# Reading a Binder Against a RidA Family Protein, One Mutation at a Time

The target is a RidA family protein from Pseudomonadota; the sequence shown may be one domain of it.

Target sequence: MIQRFQVGKRLSEMAVYNGIAYLAGQVPEDDSLDMYGQTKQVLAEIDKWLAEAGTDKSRILMAQVFVANMIEFDDMNRAWDEWVAEGNSPPRAAIEAKLANPNWKVEIVVTAAI

Starting binder sequence: MEEVDIEIDGVDARVFKEIDGDYQYYYVYFEDPQGEPKLMIFSFAEDMDYEEAAAWIDMFVLQYLAMNS

Predicted complex (target, then binder):
């Protein structure tokens, strides 16, 4: 059975199936922040959804990072490195992509084991 | 930074590896389906097995290309 969280008309924020949590892409709440600030907000939202699933960032299986501009990659990493679970860093792929809101600098998609 | 032989099935790509602190980084240069140059940067734990890292790279580059075809 698939369990869905925050089900909207267009999307759910998370789905759980077979002990795996699949998060929708998380985006910054405050799009006026710099890359470091926006990334911190995105990571905090990820922590919230993982907790709702009964898991945490130490059990993340894979992270996909979309950055609006690769020039800011190091600023994204600075926020990431402060947050990541020591000894349990997930595989991560980062790529440049045009995001739906032009003021969003970052979007992150994760999957996690519960 | 060292160029490494990682094959991505059906993709003409160049891959460069760098170890920095607690991470291994792989810089993967390829073309998207429209012929535009792309860079995907993978980071893994410093002790991740090379063949496992290569499998992740293969899977996600191919997934990206399929989604953007």
């Amino acid at each position: 059975m698939i369990q869905r969280f925050q089900v909207g008309k267009r999307l759910s924020e998370m789905a759980v199936y077979n002990g795996i949590a699949y998060l929708a892409g998380q985006v910054p709440e405050d799009d006026s922040l710099d890359m470091y600030g926006q990334t911190k907000q995105v990571l905090a939202e990820i922590d919230k959804w993982l907790a709702e699933a009964g898991t945490d960032k130490s059990r993340i299986l894979m992270a996909q990072v979309f950055v609006a501009n690769m020039i800011e990659f190091d600023d994204m990493n600075r926020a990431w490195d402060e947050w990541v679970a020591e000894g349990n860093s997930p595989p991560r792929a980062a790529i440049e992509a045009k995001l739906a809101n032009p003021n969003w600098k970052v979007e992150i998609v994760v999957t996690a084991a519960i | 930074m060292e160029e490494v032989d990682i094959e991505i099935d059906g993709v003409d790509a160049r891959v460069f590896k760098e170890i920095d602190g607690d991470y291994q980084y792989y810089y993967v240069y390829f073309e998207d389906p429209q012929g535009e140059p792309k860079l995907m940067i993978f980071s893994f734990a410093e002790d991740m097995d090379y063949e496992e890292a290569a499998a992740w790279i293969d899977m996600f580059v191919l997934q990206y290309l399929a989604m953007n075809s």

Every structure and every binding effect discussed here is computed from structural models; none has been measured.

## 1. Binder position 50, helix 1

Take the starting design as our first template and make one mutation, Y50R. How would you classify its effect on interface affinity: enhancing, neutral or detrimental?

Neutral, according to the prediction. The template stays as it is. Tyr50 sits on helix 1 of the binder and has no steady contact with the target, and Arg50 has none either. The swap trades an aromatic ring for a positive charge, a large chemical change, but probably one made too far from the target to matter. The model does show the binder's Tyr23 settling against the target's Ser89, with no predicted benefit.

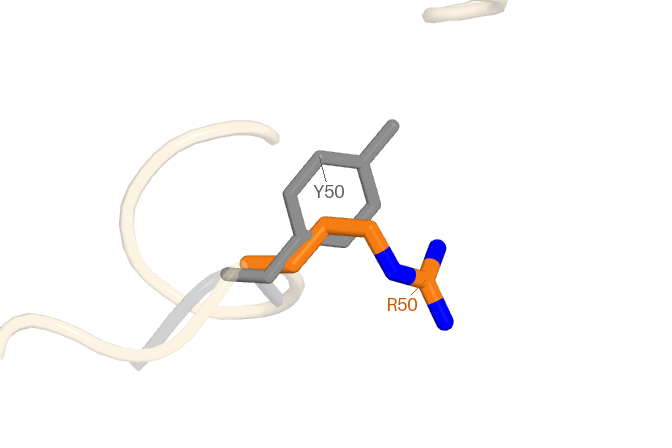
Close-up of Y50R, with the old side chain in gray and the new one in orange; target residues are blue in these close-ups, but none is near enough to be drawn here. In every panel, a dashed line is a polar contact in that particular model; the text counts only contacts that most of the models share.

## 2. Binder position 23, strand 2

Now Y23F, which removes a hydroxyl group and keeps the ring. If this were the only difference from the template, would binding remain the same?

Yes, it is predicted to stay about the same, so the template is unchanged. Tyr23 lies on strand 2 and only grazes the target's Trp80, Asp81, Val84 and Ser89. Phe23 grazes just Asp81 and Ser89. When contacts are this light, losing a polar group probably costs little, and here the ring has little to gain from being greasier.

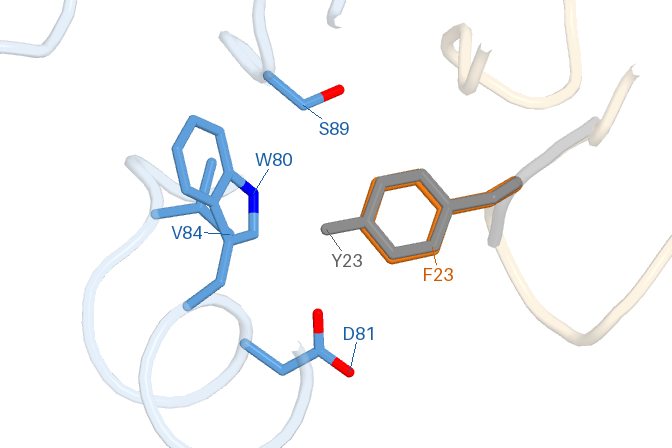
Close-up of Y23F, with the target's Trp80, Asp81, Val84 and Ser89.

## 3. Binder position 44, strand 3

F44V replaces a large aromatic side chain with a small aliphatic one. Are you worried that it might wreck binding? Should you be?

No; it is predicted to improve binding, and F44V joins the template. Position 44 is on strand 3, where Phe44 rests on the target's Pro91. Val44 rests there too, so the direct contact survives the loss of size. The neighbors change more. The binder's Phe42 now reaches Pro91 and Arg92, and its Met59 reaches the target's Met62. A plausible reading is that the smaller residue leaves room for these others to settle in.

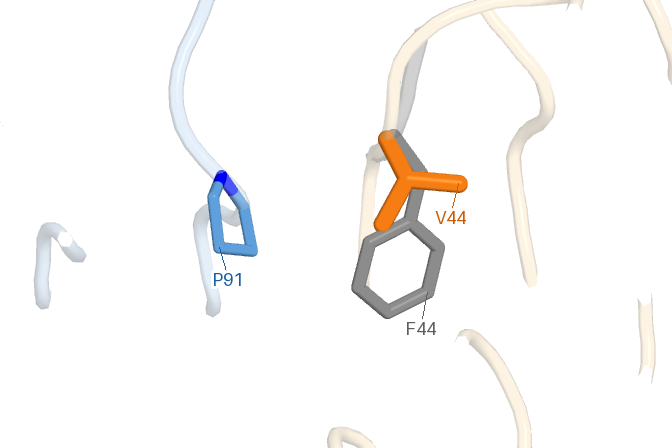
Close-up of F44V, with the target's Pro91.

## 4. Binder position 40, strand 3

The next mutation is M40Y, a flexible nonpolar chain exchanged for a ring with a hydroxyl. Would it be a step backward for this binder?

Yes, binding is predicted to worsen, and Met40 stays. That may surprise you, because the local contacts look richer. Met40 packs against the target's Ala93 and Ile95. Tyr40 keeps both, adds Ala94 and forms a hydrogen bond to Gln64. Meanwhile, the binder's Phe42 loses its hold on Pro91 and Arg92. Perhaps the bulkier ring disturbs its neighbor, and the new hydrogen bond doesn't repay the cost.

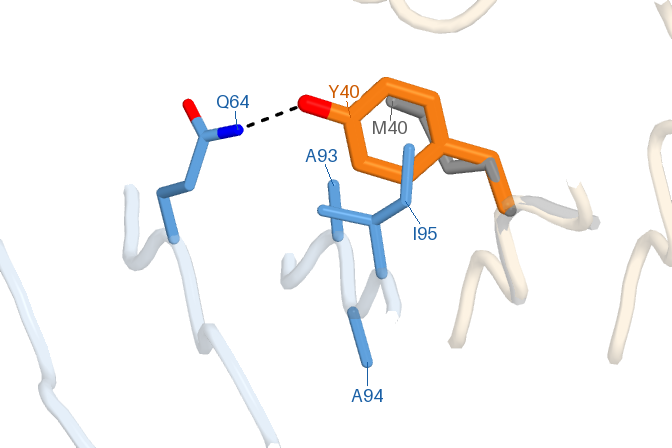
Close-up of M40Y, with the target's Gln64, Ala93, Ala94 and Ile95.

## 5. Binder position 39, strand 3

L39A trims a side chain almost to nothing. Does it sacrifice binding strength?

Yes, some strength is predicted to be lost, and the template keeps Leu39. On strand 3, this leucine makes only light contact with the target's Met70, Ala94, Ile95 and Glu96. Alanine still brushes the first three but no longer reaches Glu96. Elsewhere, the binder's Phe60 trades its contact with Gln64 for one with Ala63. The likely cost is the lost nonpolar bulk, though contacts this faint explain the result only in part.

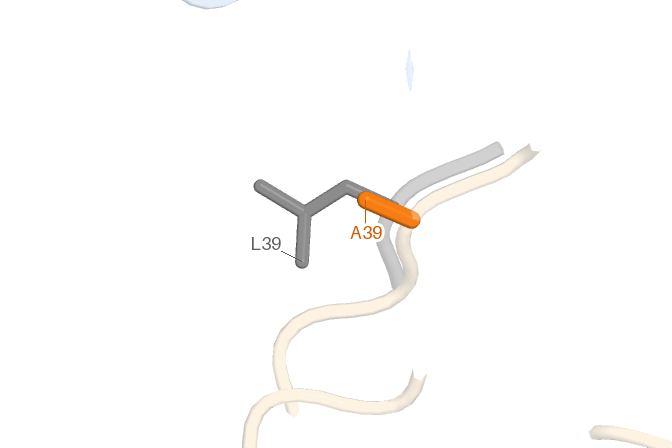
Close-up of L39A; no target residue is near enough to be drawn.

## 6. Binder position 45, strand 3

In this round, A45T adds a little size and a hydroxyl group near the end of strand 3. Is binding to the target worse or better with it?

Better, by prediction, so the template now carries A45T alongside F44V. Look at position 45 itself and you'll find little to explain this: alanine and threonine both merely skim the target's Ser89. The visible changes are elsewhere. The binder's Lys38 now packs on Ile95, and its side chain hydrogen-bonds to the backbone of Glu96. Phe60 gains Ala63, while Phe42 lets go of Ala93 and Val44 of Pro91. The Lys38 contacts may account for the gain, but how threonine brings them about isn't clear from the model.

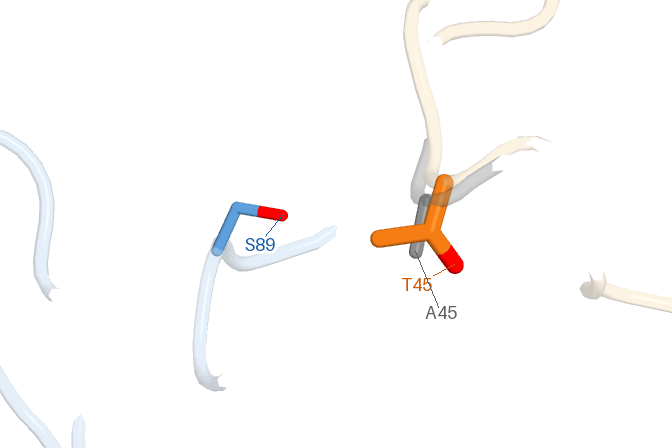
Close-up of A45T, with the target's Ser89.

## 7. Binder position 44 again

V44F puts the original phenylalanine back, this time beside Thr45. How should we classify its effect on affinity: enhancing, neutral or detrimental?

Strongly detrimental, the prediction says. Val44 remains. In the current template Val44 has no steady contact with the target, whereas Phe44 packs on Pro91. So a contact is gained and binding still suffers badly. What goes missing is the binder's Lys38 interaction with both Ile95 and the Glu96 backbone, along with Phe42's contact with Pro91, although Phe42 picks up Ala93. As in the third round, the larger ring seems to crowd out better arrangements nearby.

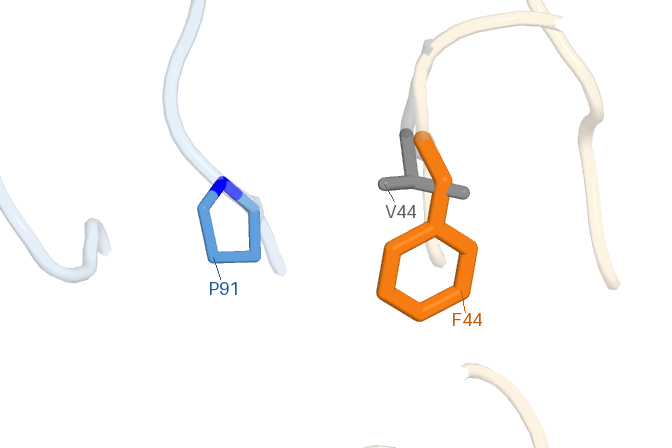
Close-up of V44F, with the target's Pro91.

## 8. Binder position 20, strand 1

D20E keeps the negative charge and lengthens the side chain slightly. If it were the only difference from the template, would binding remain the same?

Yes, roughly the same, as far as the model can tell, and Asp20 stays in place. Neither acid makes a steady contact with the target. With the charge conserved and no partner within reach, there is little reason to expect a change. Val44 does return to Pro91 in this model, yet that alone brings no predicted gain.

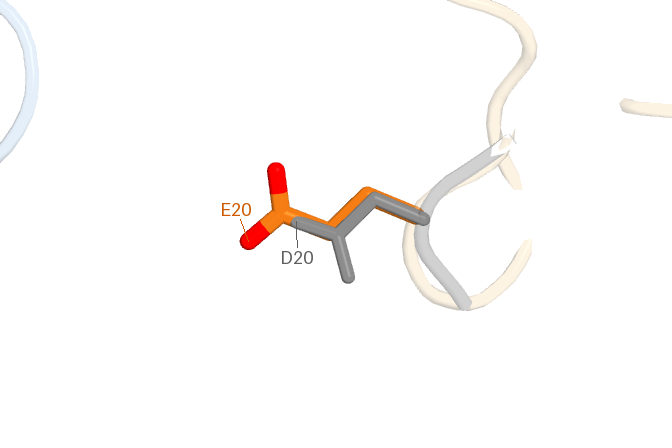
Close-up of D20E; no target residue is near enough to be drawn.

## 9. Binder position 42, strand 3

F42W exchanges one aromatic side chain for a larger one. Might it wreck binding, and is the worry justified?

It is: binding is predicted to be far worse, and Phe42 is kept. In the template, Phe42 packs on the target's Pro91 and Arg92. With Trp42, the modelling can't settle on a trustworthy arrangement of the two proteins, so there are no new contacts worth interpreting. The extra bulk may simply not fit in the middle of this strand.

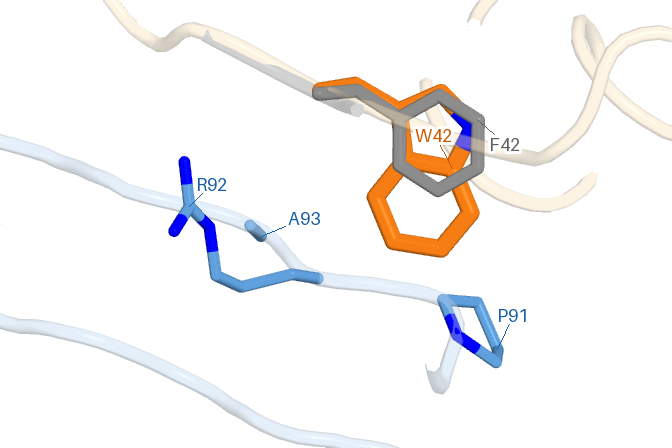
Close-up of F42W, with the target's Pro91, Arg92 and Ala93.

## 10. Binder position 60, helix 1

F60S swaps a large nonpolar ring for a small polar side chain. Would that be a step backward for this binder?

Yes, and a large one, by prediction; Phe60 stays. This helix 1 residue touches four target residues at once: Met62, Ala63, Gln64 and Ala93. Serine has neither the size nor the greasy surface to replace that, and the model no longer offers a dependable docked arrangement. The loss of nonpolar bulk is the likely cause.

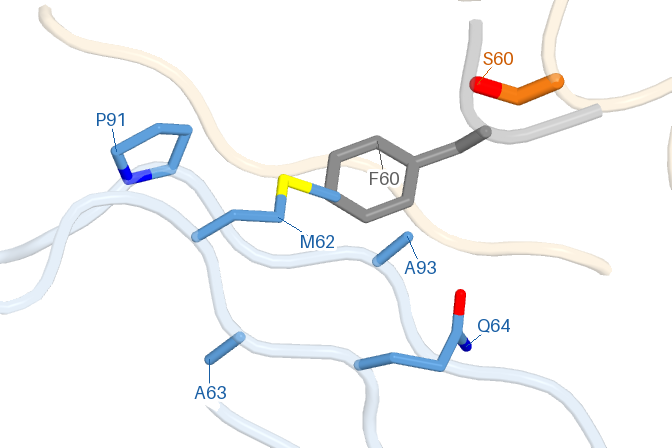
Close-up of F60S, with the target's Met62, Ala63, Gln64, Pro91 and Ala93.

## 11. Position 60 with a bigger ring

If serine is too small, consider the opposite direction, F60W. Does this mutation sacrifice binding strength?

Yes, a great deal of it is predicted to go, and Phe60 holds its place. Trp60 touches the same four target residues, so a list of its own contacts would suggest no harm at all. The damage appears around it. Lys38 loses both Ile95 and the Glu96 backbone, and Met59 loses Met62, while Phe42 gains Ala93. Tryptophan is probably too large here, pushing the surrounding fit out of shape.

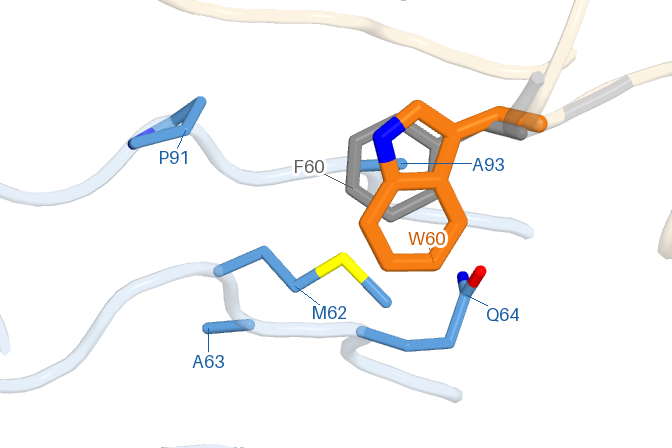
Close-up of F60W, with the target's Met62, Ala63, Gln64, Pro91 and Ala93.

## 12. Binder position 43, strand 3

S43E places a negative charge opposite the target's positively charged Arg92. Is binding worse or better with it?

Worse, the prediction says, so Ser43 remains. On paper the mutation looks attractive. Ser43 has a backbone-to-backbone hydrogen bond with Arg92 and a further hydrogen bond to that residue. Glu43 keeps the backbone pairing and forms a salt bridge with Arg92. The contacts don't explain why this falls short. One general possibility is that burying a charge costs more than the new attraction returns.

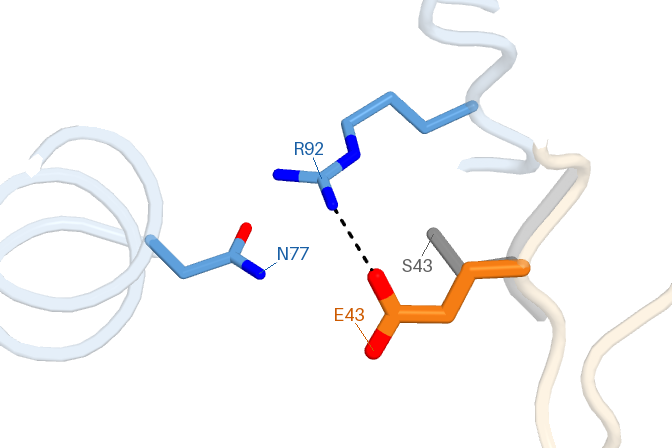
Close-up of S43E, with the target's Asn77 and Arg92.

## 13. Binder position 38, strand 3

K38M keeps a long side chain but removes its positive charge. Enhancing, neutral or detrimental to affinity?

Detrimental, by prediction, and Lys38 stays. The lysine does two jobs: it packs on the target's Ile95, and its side chain hydrogen-bonds to the backbone of Glu96. Methionine can do only the first. Phe60 also loses its contact with Ala63. The missing polar interaction is the most likely reason for the decline.

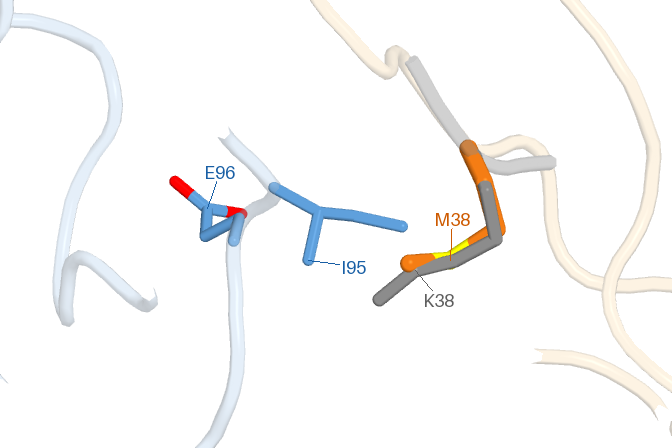
Close-up of K38M, with the target's Ile95 and Glu96.

## 14. Binder position 64, helix 1

Suppose Y64H is the only difference from the template. Would binding remain the same?

No, it is predicted to weaken, so Tyr64 is retained. Both side chains pack on the target's Ile95, but histidine's ring is smaller and more polar, which probably makes it a poorer partner for a nonpolar residue. Other contacts shift too: Lys38 loses Ile95 and the Glu96 backbone, and Phe60 loses Ala63. Val44 regains Pro91, which evidently doesn't compensate.

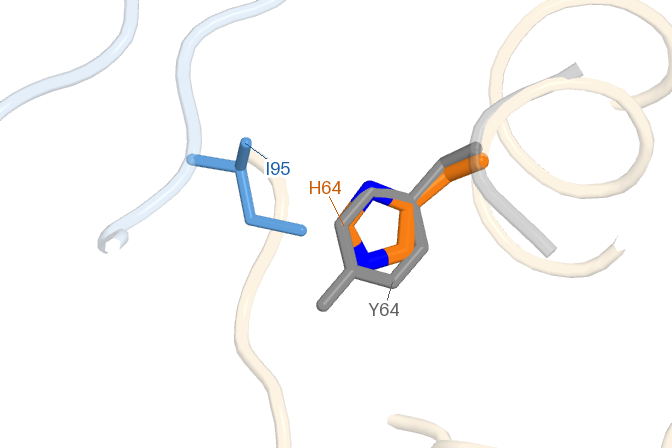
Close-up of Y64H, with the target's Ile95.

## 15. Position 60 with a hydroxyl

F60Y is a gentler change than the earlier ones at this position, since it keeps the ring and adds one polar group. Is there still cause to worry about binding?

There is: binding is expected to worsen, though less severely than with serine or tryptophan. Phe60 stays. Tyr60 still packs on Met62, Gln64 and Ala93, and its side chain gains hydrogen bonds to the backbone of Ala63 and Pro91. Even so, the prediction goes down. Putting a polar group in this largely nonpolar spot may cost more than those bonds give back.

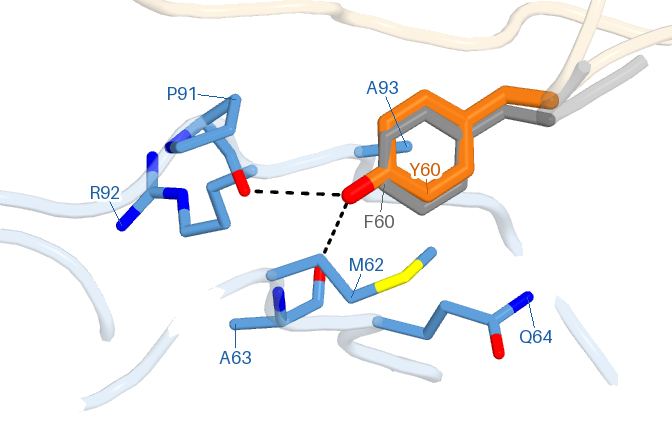
Close-up of F60Y, with the target's Met62, Ala63, Gln64, Pro91, Arg92 and Ala93.

## 16. Position 60 without a ring

F60M stays nonpolar and fairly large but gives up aromaticity. Would this be a step backward?

Yes, a big one, as modelled, and the template keeps Phe60. The methionine version yields no reliable docked model, so its contacts can't be read. Compare it with the other variants, though. Small and polar, larger and aromatic, aromatic with a hydroxyl, and now nonpolar without a ring: all are predicted to be worse. The position seems to favor a plain aromatic ring of phenylalanine's size.

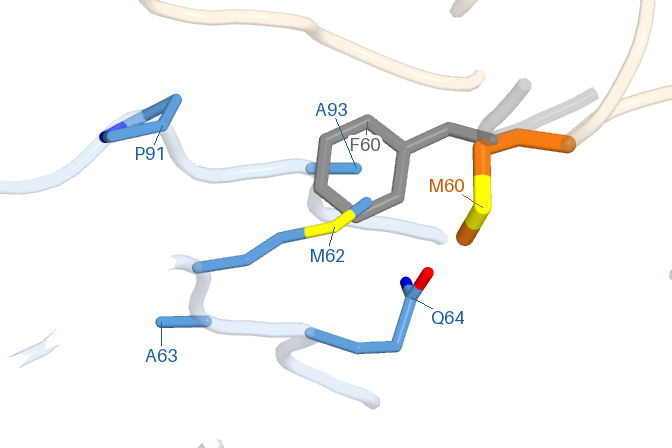
Close-up of F60M, with the target's Met62, Ala63, Gln64, Pro91 and Ala93.

## 17. Position 23 without a ring

Y23T removes the aromatic ring that Y23F preserved. Does it sacrifice binding strength?

No, strength is predicted to be about the same, and the template doesn't change. Tyr23 now packs on the target's Ser89, and Thr23 makes no steady contact at all. Phe60 also loses Ala63, while Val44 gains Pro91. Since neither mutation here moves the prediction much, this edge of the interface probably contributes little.

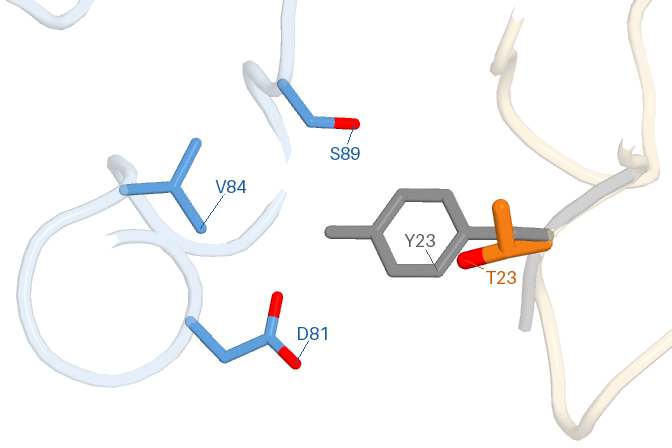
Close-up of Y23T, with the target's Asp81, Val84 and Ser89.

## 18. Binder position 41, strand 3

I41M swaps one nonpolar side chain for another of similar size. Is binding worse or better with it?

Far worse, by prediction, and Ile41 stays. Ile41 packs on the target's Met70 and Phe73, and its backbone hydrogen-bonds with that of Ala94. Met41 keeps the backbone bond and Phe73 but loses Met70. Ser43 also drops its extra hydrogen bond to Arg92, and Phe60 its contact with Ala63. Being greasy isn't enough, it seems; the longer, unbranched chain probably fits less well.

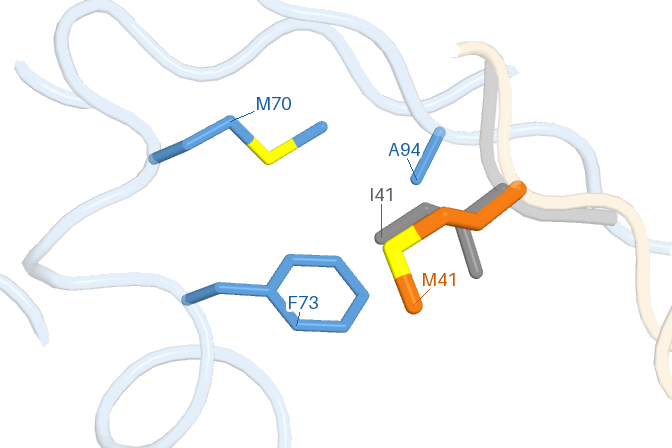
Close-up of I41M, with the target's Met70, Phe73 and Ala94.

## 19. Position 42 with a smaller side chain

Tryptophan was larger than Phe42; F42V goes the other way. Enhancing, neutral or detrimental to affinity?

Enhancing, the model predicts, and F42V enters the template. Phe42 packs on the target's Pro91 and Arg92, while Val42 packs on Ala93 instead. The vacated partners don't go unused: Phe60 now touches both Pro91 and Arg92, and Val44 touches Pro91. In exchange, Ser43 loses its extra hydrogen bond to Arg92, and Phe60 loses Ala63. A compact side chain here probably lets the neighboring residues come in closer.

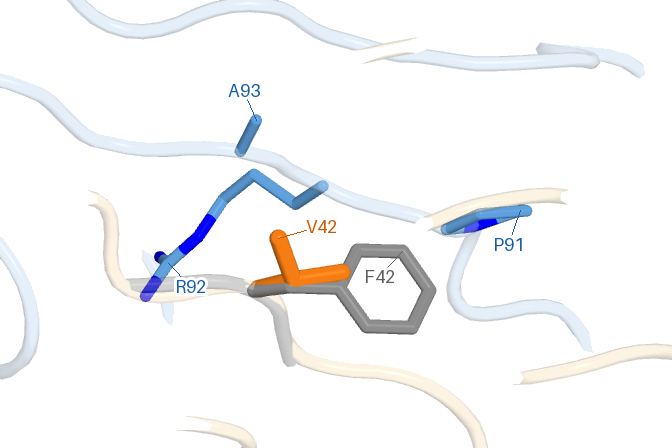
Close-up of F42V, with the target's Pro91, Arg92 and Ala93.

## What this target wants from a binder

The best design overall is the template after that last change. It carries F42V, F44V and A45T, and its binding is predicted to be far stronger than the starting design's.

Final binder sequence: MEEVDIEIDGVDARVFKEIDGDYQYYYVYFEDPQGEPKLMIVSVTEDMDYEEAAAWIDMFVLQYLAMNS

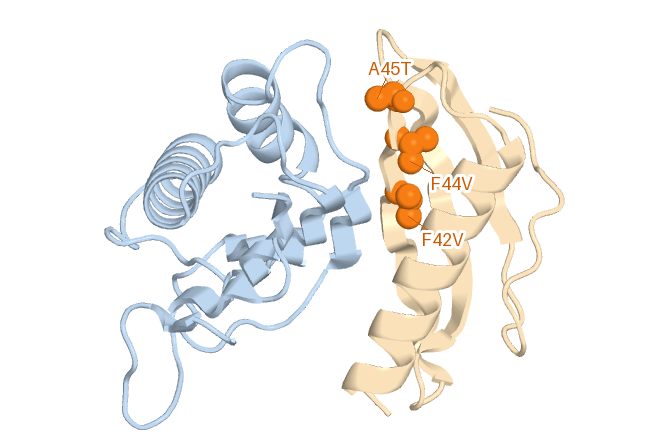
The whole final complex, with the target in pale blue, the binder in pale orange, and the side chains that differ from the start as orange spheres.

What do the predictions favor? Start with strand 3 of the binder, which lies along the target's Arg92 to Glu96. Positions 42 and 44 favor valine over phenylalanine, and tryptophan at 42 fares very badly. Small nonpolar side chains seem to suit this stretch, leaving room for their neighbors. Position 41 favors isoleucine, set against Met70 and Phe73. Position 40 prefers methionine to tyrosine, and position 39 prefers leucine to alanine, even though its contacts are light.

Polar residues on this strand need more care. Lys38 earns its place by packing on Ile95 and bonding to the Glu96 backbone. Ser43 is preferred to glutamate, despite the salt bridge that glutamate makes. Threonine at 45 helps, for reasons the contacts show only indirectly.

On helix 1, Phe60 is the most demanding position examined. It faces Met62, Gln64, Pro91, Arg92 and Ala93 in the final model, and serine, methionine, tyrosine and tryptophan are all predicted to be worse there. Tyr64 is favored over histidine against Ile95. Trp56 and Met59 also pack on Met62, with Trp56 reaching Pro91 as well, but neither was varied, so their importance is an open question. The same goes for Tyr25 on Phe73 and Phe30 on Ile95.

Positions 20, 23 and 50 tolerate the changes made to them, which makes them poor places to look for large gains.

What should you avoid? Extra bulk in the middle of strand 3, polar groups at position 60, and the assumption that one more contact means tighter binding. Tyrosine at 40, phenylalanine at 44 and glutamate at 43 each gain an interaction and still lose ground in the predictions. Before favoring a mutation, ask what it does to the residues beside it.